# A minibinder against ribosome-binding factor A

The binder covered a patch of bacterial ribosome-binding factor A formed by a largely nonpolar helical face, an adjoining loop and a neighbouring helical segment. Small and branched side chains occupied the middle of this surface, and charged groups lined its edges.

Target sequence: MKTVSKERLQSLIQEKLALIIEKEMNDNALHRISITDVILSGDERTAKVYYDMYGDELAMEAVHIKLEKLKGYIRNKLGKTMKIRRLPDIIFERDTRMEMEEKIEKIIHGDDNGQQLDS

Starting design, 80 residues: MASKEVKEALREILKTGRKHVDDPEKLYKALKKHRPVFKDEKEEAAYEAILSLANDAVKYDDKEDVKIVISLIERLYKSQ

In silico complex, binder last:
Amino acid sequence: MKTVSKERLQSLIQEKLALIIEKEMNDNALHRISITDVILSGDERTAKVYYDMYGDELAMEAVHIKLEKLKGYIRNKLGKTMKIRRLPDIIFERDTRMEMEEKIEKIIHGDDNGQQLDS
Amino acid sequence: MASKEVKEALREILKTGRKHVDDPEKLYKALKKHRPVFKDEKEEAAYEAILSLANDAVKYDDKEDVKIVISLIERLYKSQ
């Protein structure tokens, strides 16, 4: 077993991914996301990468498509930065916690009339 | 920009994209040329992400991405 704990590896992946997106990817849409969490599978072969951004559902979907298209490129960059032999596969998942907080805020402030919540 | 003007801009983009599905550069140029002025920052974020995907379609000559971009623009159009 290496000396790096799962929690340390998750934190390192999160840090390096944020830097890759910010410094190595010249794309304004990607610069608007935040990597909010990284959760490794039990066997550490898969890393679920949670991200968030300001936007509606369409914006979120477009960014998700972008990330899925680029996940191989991003994983390759991560592997070169981290210098480990068994880099986990990357799965991007939208962090819905902030979206849920916004829905609750609207309900508390009485804006539910005349607005539909779908999809 | 009024919702009618936004819709008209998006229609021009869709017209170009549907006519030139094999040419990602034409769709990208139409997105740049006819970029609407949205009142809603969330719609601006959506458009920026769509534009980013269209740029990738040009860079990698990926005609399937053209179809994806068109469908996202169609959804933006319908939301106006």
């Amino acid at each position: 077993m290496k000396t790096v704990s799962k929690e340390r590896l998750q934190s390192l992946i999160q840090e390096k991914l944020a830097l890759i997106i910010e410094k190595e990817m010249n794309d304004n849409a990607l610069h608007r996301i935040s990597i909010t969490d990284v959760i490794l599978s039990g066997d550490e072969r898969t890393a679920k990468v949670y991200y968030d951004m300001y936007g509606d559902e369409l914006a979120m979907e477009a960014v998700h498509i972008k990330l899925e298209k680029l996940k191989g490129y991003i994983r390759n960059k991560l592997g070169k930065t981290m210098k480990i032999r068994r880099l986990p596969d990357i799965i991007f998942e939208r962090d819905t916690r902030m979206e849920m907080e916004e829905k609750i805020e609207k309900i508390i402030h009485g804006d539910d009339n005349g607005q539909q919540l779908d999809s | 920009m009024a919702s009618k003007e936004v819709k008209e801009a998006l229609r021009e983009i869709l017209k170009t994209g549907r006519k030139h599905v094999d040419d990602p550069e034409k769709l990208y140029k139409a997105l740049k040329k006819h970029r609407p002025v949205f009142k809603d920052e969330k719609e601006e974020a959506a458009y920026e992400a769509i534009l980013s995907l269209a740029n990738d379609a040009v860079k990698y000559d990926d005609k399937e991405d053209v179809k994806i971009v068109i469908s996202l623009i169609e959804r933006l159009y319908k939301s106006q």

In the starting design, binder helices 3 and 4 placed A46, A49, L53, I68, L72 and L76 against target L58, A59, A62 and I65. Polar binder residues met target D27, E61, K66 and K69 around them.

All structures and outcomes here came from computation, with none measured by experiment. Each trial made substitutions in the current lead, the best design up to that point, and was judged against it.

## Trial 1: A49->V + L53->F

Binder A49 rested on target A62, while L53 lay against target A62, I65 and K66. The pair was predicted to reduce binding sharply. No reliable bound arrangement emerged. Enlarging two neighbouring central residues may have crowded the target helix, although their separate effects were unknown.

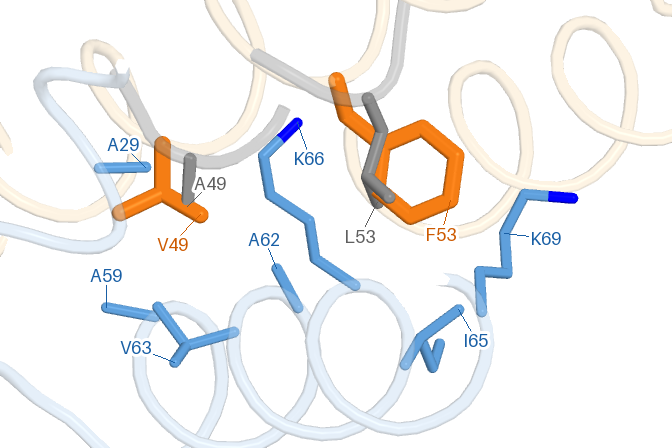
A49->V + L53->F near target A29, A62, I65 and K66, with old side chains gray, new ones orange and target residues blue. Throughout, dashed lines are the polar contacts of just the one model drawn; a bond that most other predictions lack is treated as absent in the text.

## Trial 2: A45->E + I68->L

Binder A45 grazed target M53, Y54 and A59, and I68 sat against target I65. This variant's predicted engagement with the target faded greatly, and its placement became uncertain. Either the charge introduced beside the target loop or the altered branching against target I65 could have been responsible.

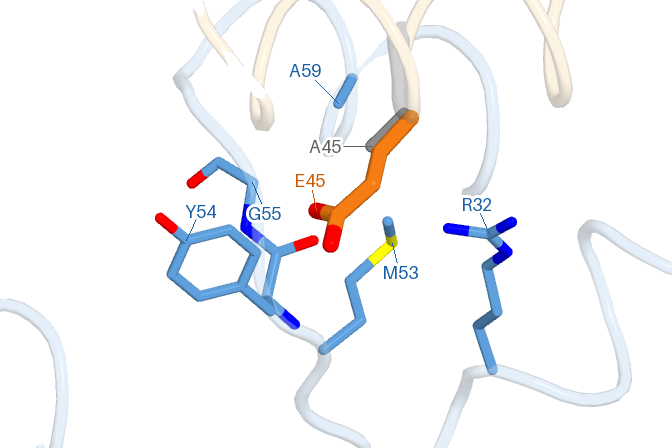
A45->E, overlaid on the earlier design's pose, near target R32, M53, Y54 and A59.

## Trial 3: K42->W + A49->V

Binder K42 lay along the target loop at Y54, G55 and D56, and A49 touched target A62. Applied to the current lead, these substitutions disfavored modelled binding. Tryptophan kept the same loop partners, while valine added target A29 and V63. The wider contact did not explain the loss, which could not be assigned to either substitution.

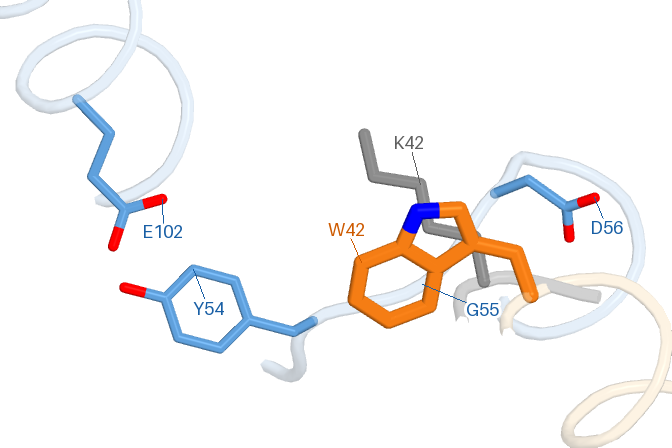
K42->W with target Y54, G55, D56 and E102.

## Trial 4: Y60->M + L76->F

Binder Y60 had no lasting contact with the target, whereas L76 leaned on target L58. With both replaced, the binder was expected to bind about equally well. Methionine brushed target L70, and phenylalanine stayed on target L58, suggesting some tolerance at these outer positions. The starting design remained the current lead.

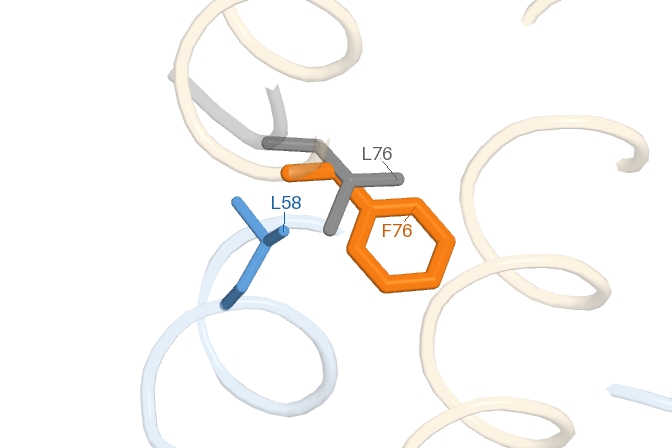
L76->F beside target L58.

## Trial 5: D65->A + I73->V

Binder D65 lay against target K69 and formed a salt bridge with it; I73 had no regular target partner. Calculations indicated that the pair favored complex formation, and the variant became the current lead.

Alanine only skimmed target K69, and valine remained out of contact, so the contacts offered no clear explanation. An exposed salt bridge can contribute little once the cost of displacing water is paid, but the benefit might equally have come from position 73 adjusting helix 4.

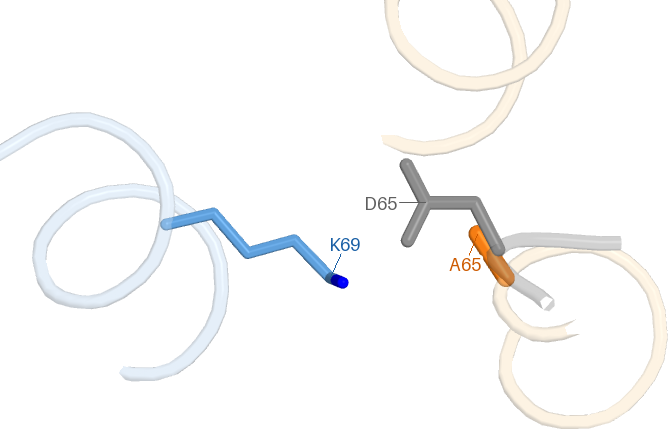
D65->A beside target K69.

## Trial 6: L72->V

Binder L72, in helix 4, reached target L58 and A62. The substitution's predicted effect on binding was strongly unfavorable. The complex could no longer be modelled with confidence. Valine is shorter than leucine and branches closer to the backbone, so it probably failed to span the distance to the target helix.

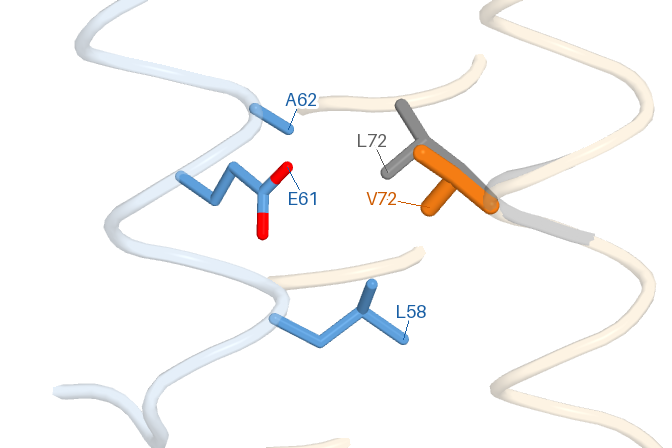
L72->V, overlaid on the earlier design's pose, with target L58, E61 and A62.

## Trial 7: K42->R + D62->N

Binder K42 contacted target Y54, G55 and D56, while the binder's loop residue D62 formed a salt bridge with target K69. The prediction was a large reduction in binding.

Arginine preserved the loop contacts, but asparagine lost its hold on the target. With binder D65 already replaced, removing the remaining acidic partner of target K69 was a plausible cause, though a cost from arginine could not be excluded.

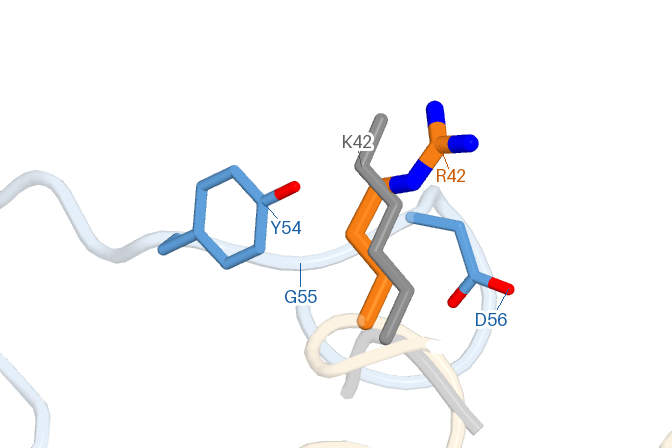
K42->R with target Y54, G55 and D56.

## Trial 8: A49->I

The methyl group of binder A49 rested on target A62 alone. Modelled engagement intensified with this substitution, which was carried forward.

Isoleucine reached target A29, R32, A59, A62 and V63, and binder L72 gained contact with target I65. The longer nonpolar side chain apparently filled space between the two helical parts of the target that alanine had left open. Valine had been tried here only alongside other substitutions, so those losses had not shown that this position needed to stay small.

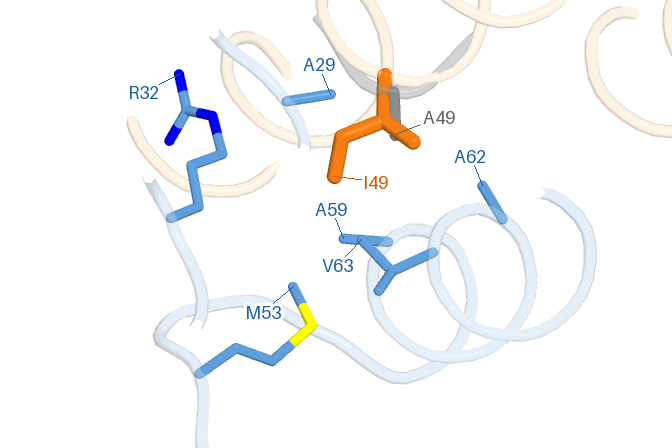
A49->I among target A29, R32, M53, A59, A62 and V63.

## Trial 9: I49->T

The newly installed binder I49 touched target A29, R32, A59, A62 and V63. In the current lead, threonine heavily disfavored predicted binding. It retained target A29, A62 and V63 but lost R32 and A59. It likely both underfilled the site and placed a hydroxyl group among nonpolar neighbours that could not replace its hydrogen bonds to water.

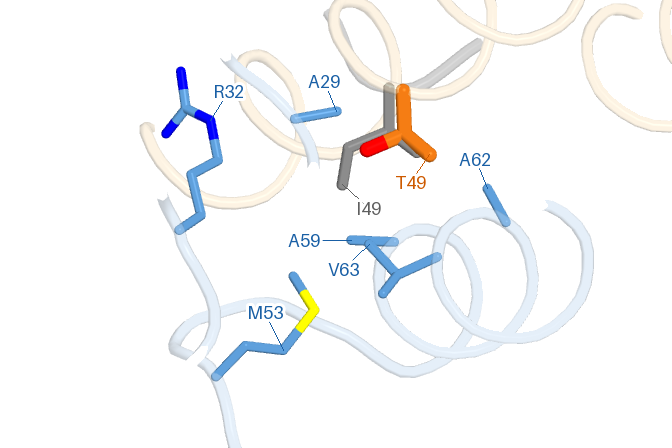
I49->T among target A29, R32, M53, A59, A62 and V63.

## Trial 10: A45->E

Binder A45 now made only glancing contact with target R32. With glutamate there, the binder was expected to bind far worse. No dependable pose was found, and this time the substitution stood alone. Despite the nearby positive charge of target R32, partly burying a carboxylate beside the target loop may have cost more than any attraction returned.

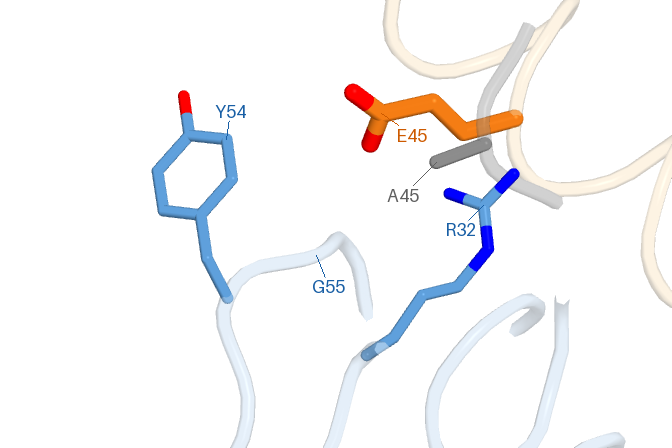
A45->E near target R32, Y54 and G55.

## Trial 11: L53->W + L72->W

Binder L53 met target A62, I65 and K66, and L72 met target L58 and I65. Calculations indicated that the two tryptophans strongly disfavored complex formation. The binder had no well-defined position on the target. Two bulky indole rings probably exceeded the room between the helices, though either alone might have sufficed.

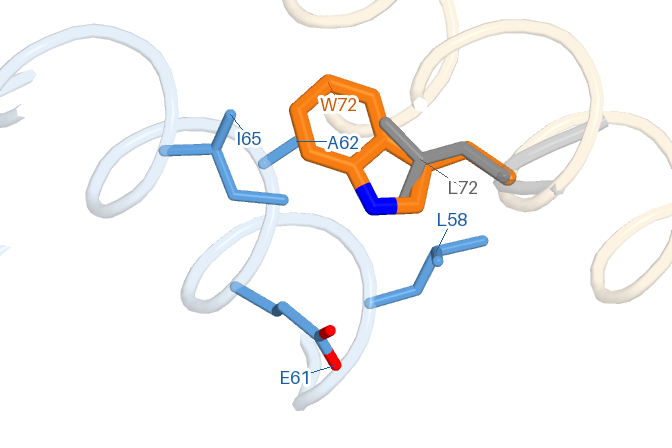
L72->W, overlaid on the earlier design's pose, with target L58, E61, A62 and I65.

## Trial 12: A45->I

Binder A45 still did little more than brush target R32. Isoleucine was evaluated in its place, and the computed verdict was favorable, making this variant the current lead.

I45 settled against target R32 and Y54, while binder I49 gained target M53. Arginine has a hydrocarbon stem and tyrosine a broad ring, both of which can accept nonpolar packing. This may explain why isoleucine suited a site where glutamate had not.

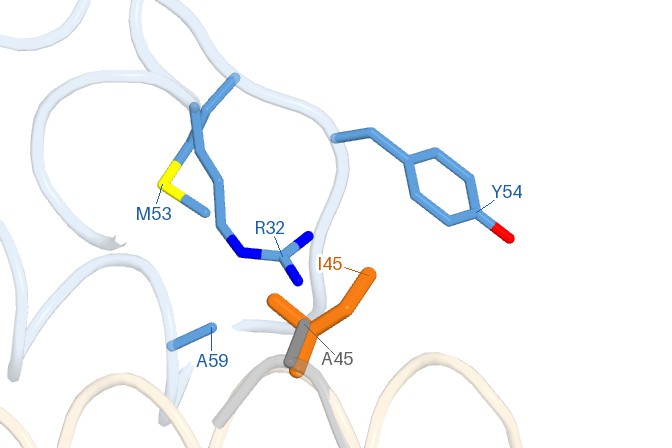
A45->I near target R32, M53, Y54 and A59.

## Trial 13: E43->L

Binder E43 made marginal contact with target D56. Leucine was predicted to reduce binding. It found no stable target partner; in addition, binder E41 lost target Y54, and binder K42 lost target Y54 and G55. Although it sat near another acid, the glutamate may have helped keep this end of helix 3 aligned with the target loop.

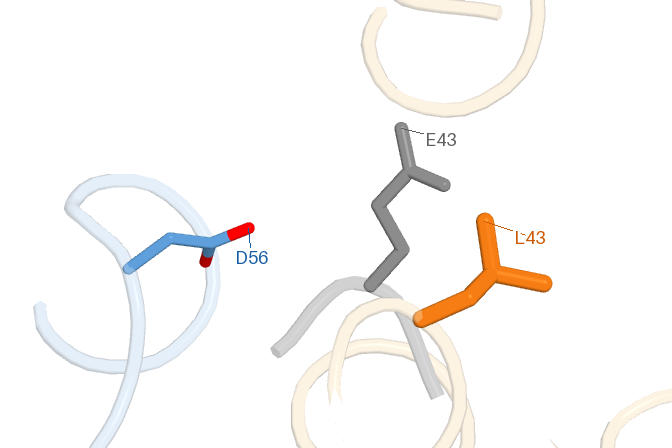
E43->L near target D56.

## Trial 14: L72->F

Binder L72 lay against target L58, A62 and I65. The variant's predicted engagement remained about steady, and leucine was kept. Phenylalanine preserved those contacts and added target E61. Taken with the valine result, this suggested that the position needed sufficient nonpolar reach but gained little from further bulk.

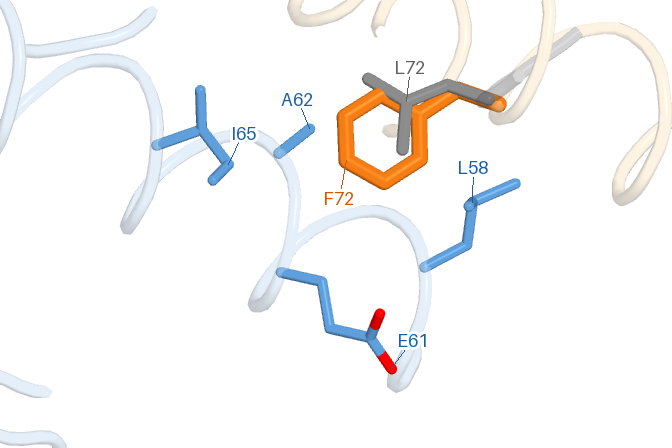
L72->F with target L58, E61, A62 and I65.

## Trial 15: R18->K

Binder R18, in helix 1, had no persistent contact with the target. Applied to the current lead, the substitution was essentially neutral for computed binding and was not retained. Lysine likewise stayed clear of the target. Conserving a positive charge away from the interface presumably left recognition undisturbed.

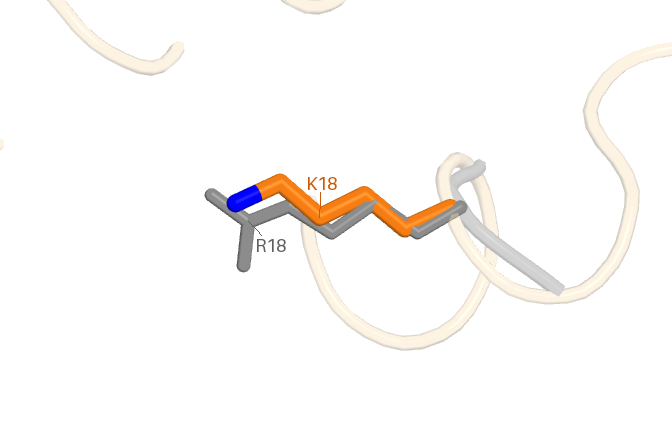
R18->K, with no target residue close enough to be drawn.

## Trial 16: S52->D + L72->I

Binder S52 hydrogen-bonded to target D27 and K66, and L72 covered target L58, A62 and I65. With both substitutions made, much poorer binding was expected.

Aspartate touched target A29 and hydrogen-bonded to its backbone, but gave up serine's bonds and brought a negative charge close to target D27. Isoleucine merely grazed target L58 and I65, and binder I49 lost target M53. Repulsion and looser packing could both have contributed, the latter echoing valine, which also branches near the backbone.

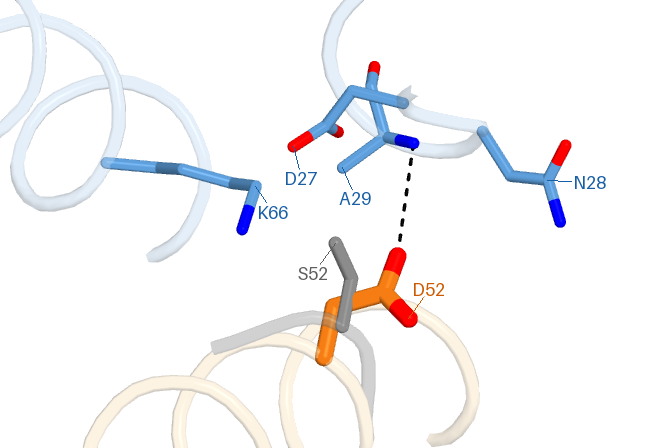
S52->D near target D27, N28, A29 and K66.

## Trial 17: I45->W + D56->Q

Binder I45 contacted target R32 and Y54. Binder D56 formed a salt bridge with target K66 while lying near the like-charged target D27. By calculation, the pair disfavored complex formation.

Tryptophan added target A29 and a hydrogen bond to the backbone of target Y54. Glutamine hydrogen-bonded to target K66 and touched target L70. Binder Y60 also gained target L70, and binder D62 and A65 pressed against target K69. However, the salt bridge at position 56 disappeared, as did one between binder E48 and target R32, and binder E41 and K42 lost target Y54 and G55, respectively. Those losses may have outweighed the added packing.

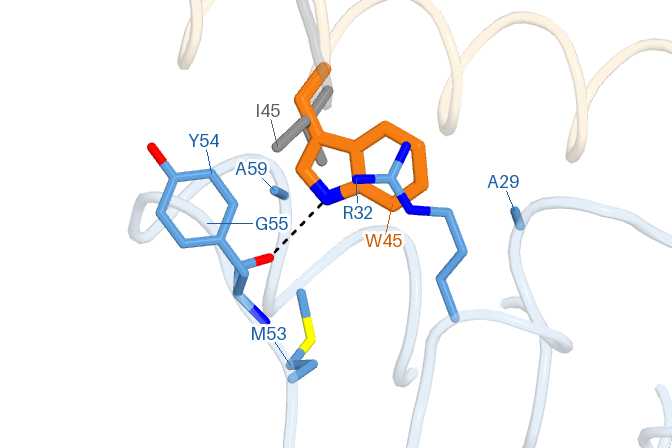
I45->W near target A29, R32, M53 and Y54.

## Trial 18: A65->G + R75->K

Binder A65 lightly touched target K69, while R75 rested on target L58 and formed a salt bridge with target E61. The predicted effect on binding was roughly neutral, leaving the current lead unchanged.

Glycine still skimmed target K69. Lysine kept both of arginine's interactions and also lay against target E61, while binder L72 traded target L58 for E61. Preserving the charge pair probably helped make the exchange tolerable.

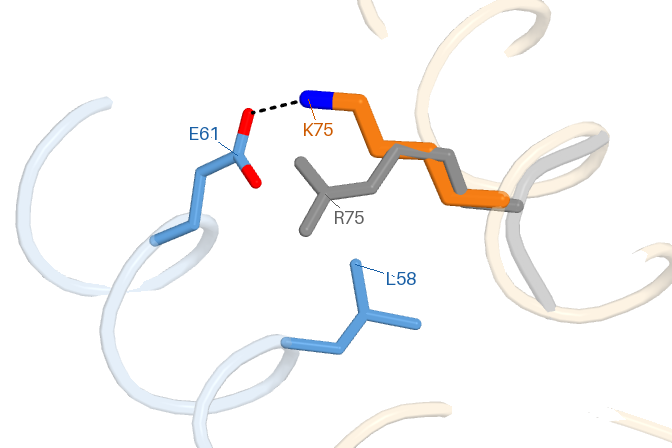
R75->K beside target L58 and E61.

## Trial 19: E41->Q + L53->K

Binder E41 leaned on target Y54, and L53 sat against target A62, I65 and K66. These substitutions were predicted to reduce binding severely, and no trustworthy complex was obtained. Lysine would have put a charge into the nonpolar centre beside the positive target K66. This was a likely cause, although the glutamine's share was not separated.

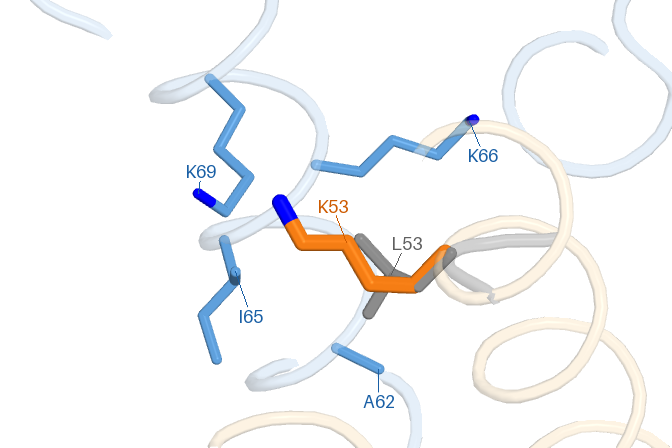
L53->K, overlaid on the earlier design's pose, with target A62, I65, K66 and K69.

## The resulting design and what the target favored

The best design came from trial 12 and carried A45->I + A49->I + D65->A + I73->V. Its predicted binding was far better than that of the starting design, and its interface was modelled with confidence.

Final sequence: MASKEVKEALREILKTGRKHVDDPEKLYKALKKHRPVFKDEKEEIAYEIILSLANDAVKYDDKEAVKIVISLVERLYKSQ

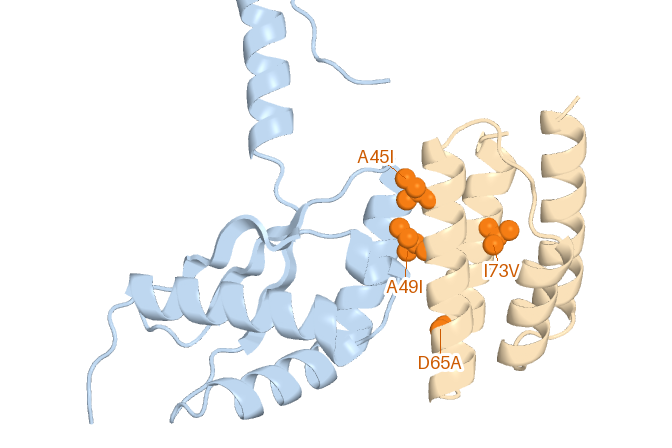
The whole final complex, with the target pale blue, the binder pale orange and side chains that differ from the start as orange spheres.

The predictions favored a nonpolar centre of well-matched side chains. The clearest gains came from isoleucine at binder position 49, against target A29, M53, A59, A62 and V63, and at position 45, against target R32 and Y54. Position 72 accepted leucine or phenylalanine. Binder A46, L53, I68 and L76 completed this surface; every replacement of L53 fared badly, though always alongside another substitution.

At the rim, the favored design kept binder S52 hydrogen-bonded to target D27 and K66, and binder E48, D56, D62 and R75 paired with target R32, K66, K69 and E61, respectively. Binder E41 and K42 held the target loop, apparently supported by E43. The salt bridge from binder D65 was dispensable, at least together with I73->V.

The predictions argued against glutamate at binder position 45, threonine at 49, valine at 72 and leucine at 43. Less directly, paired substitutions warned against aromatic bulk or charge at 53, an acid at 52 and loss of the acid at 62. Overall, they favored filling the space beside helix 3 with medium-sized nonpolar groups while preserving most of the surrounding polar pairs.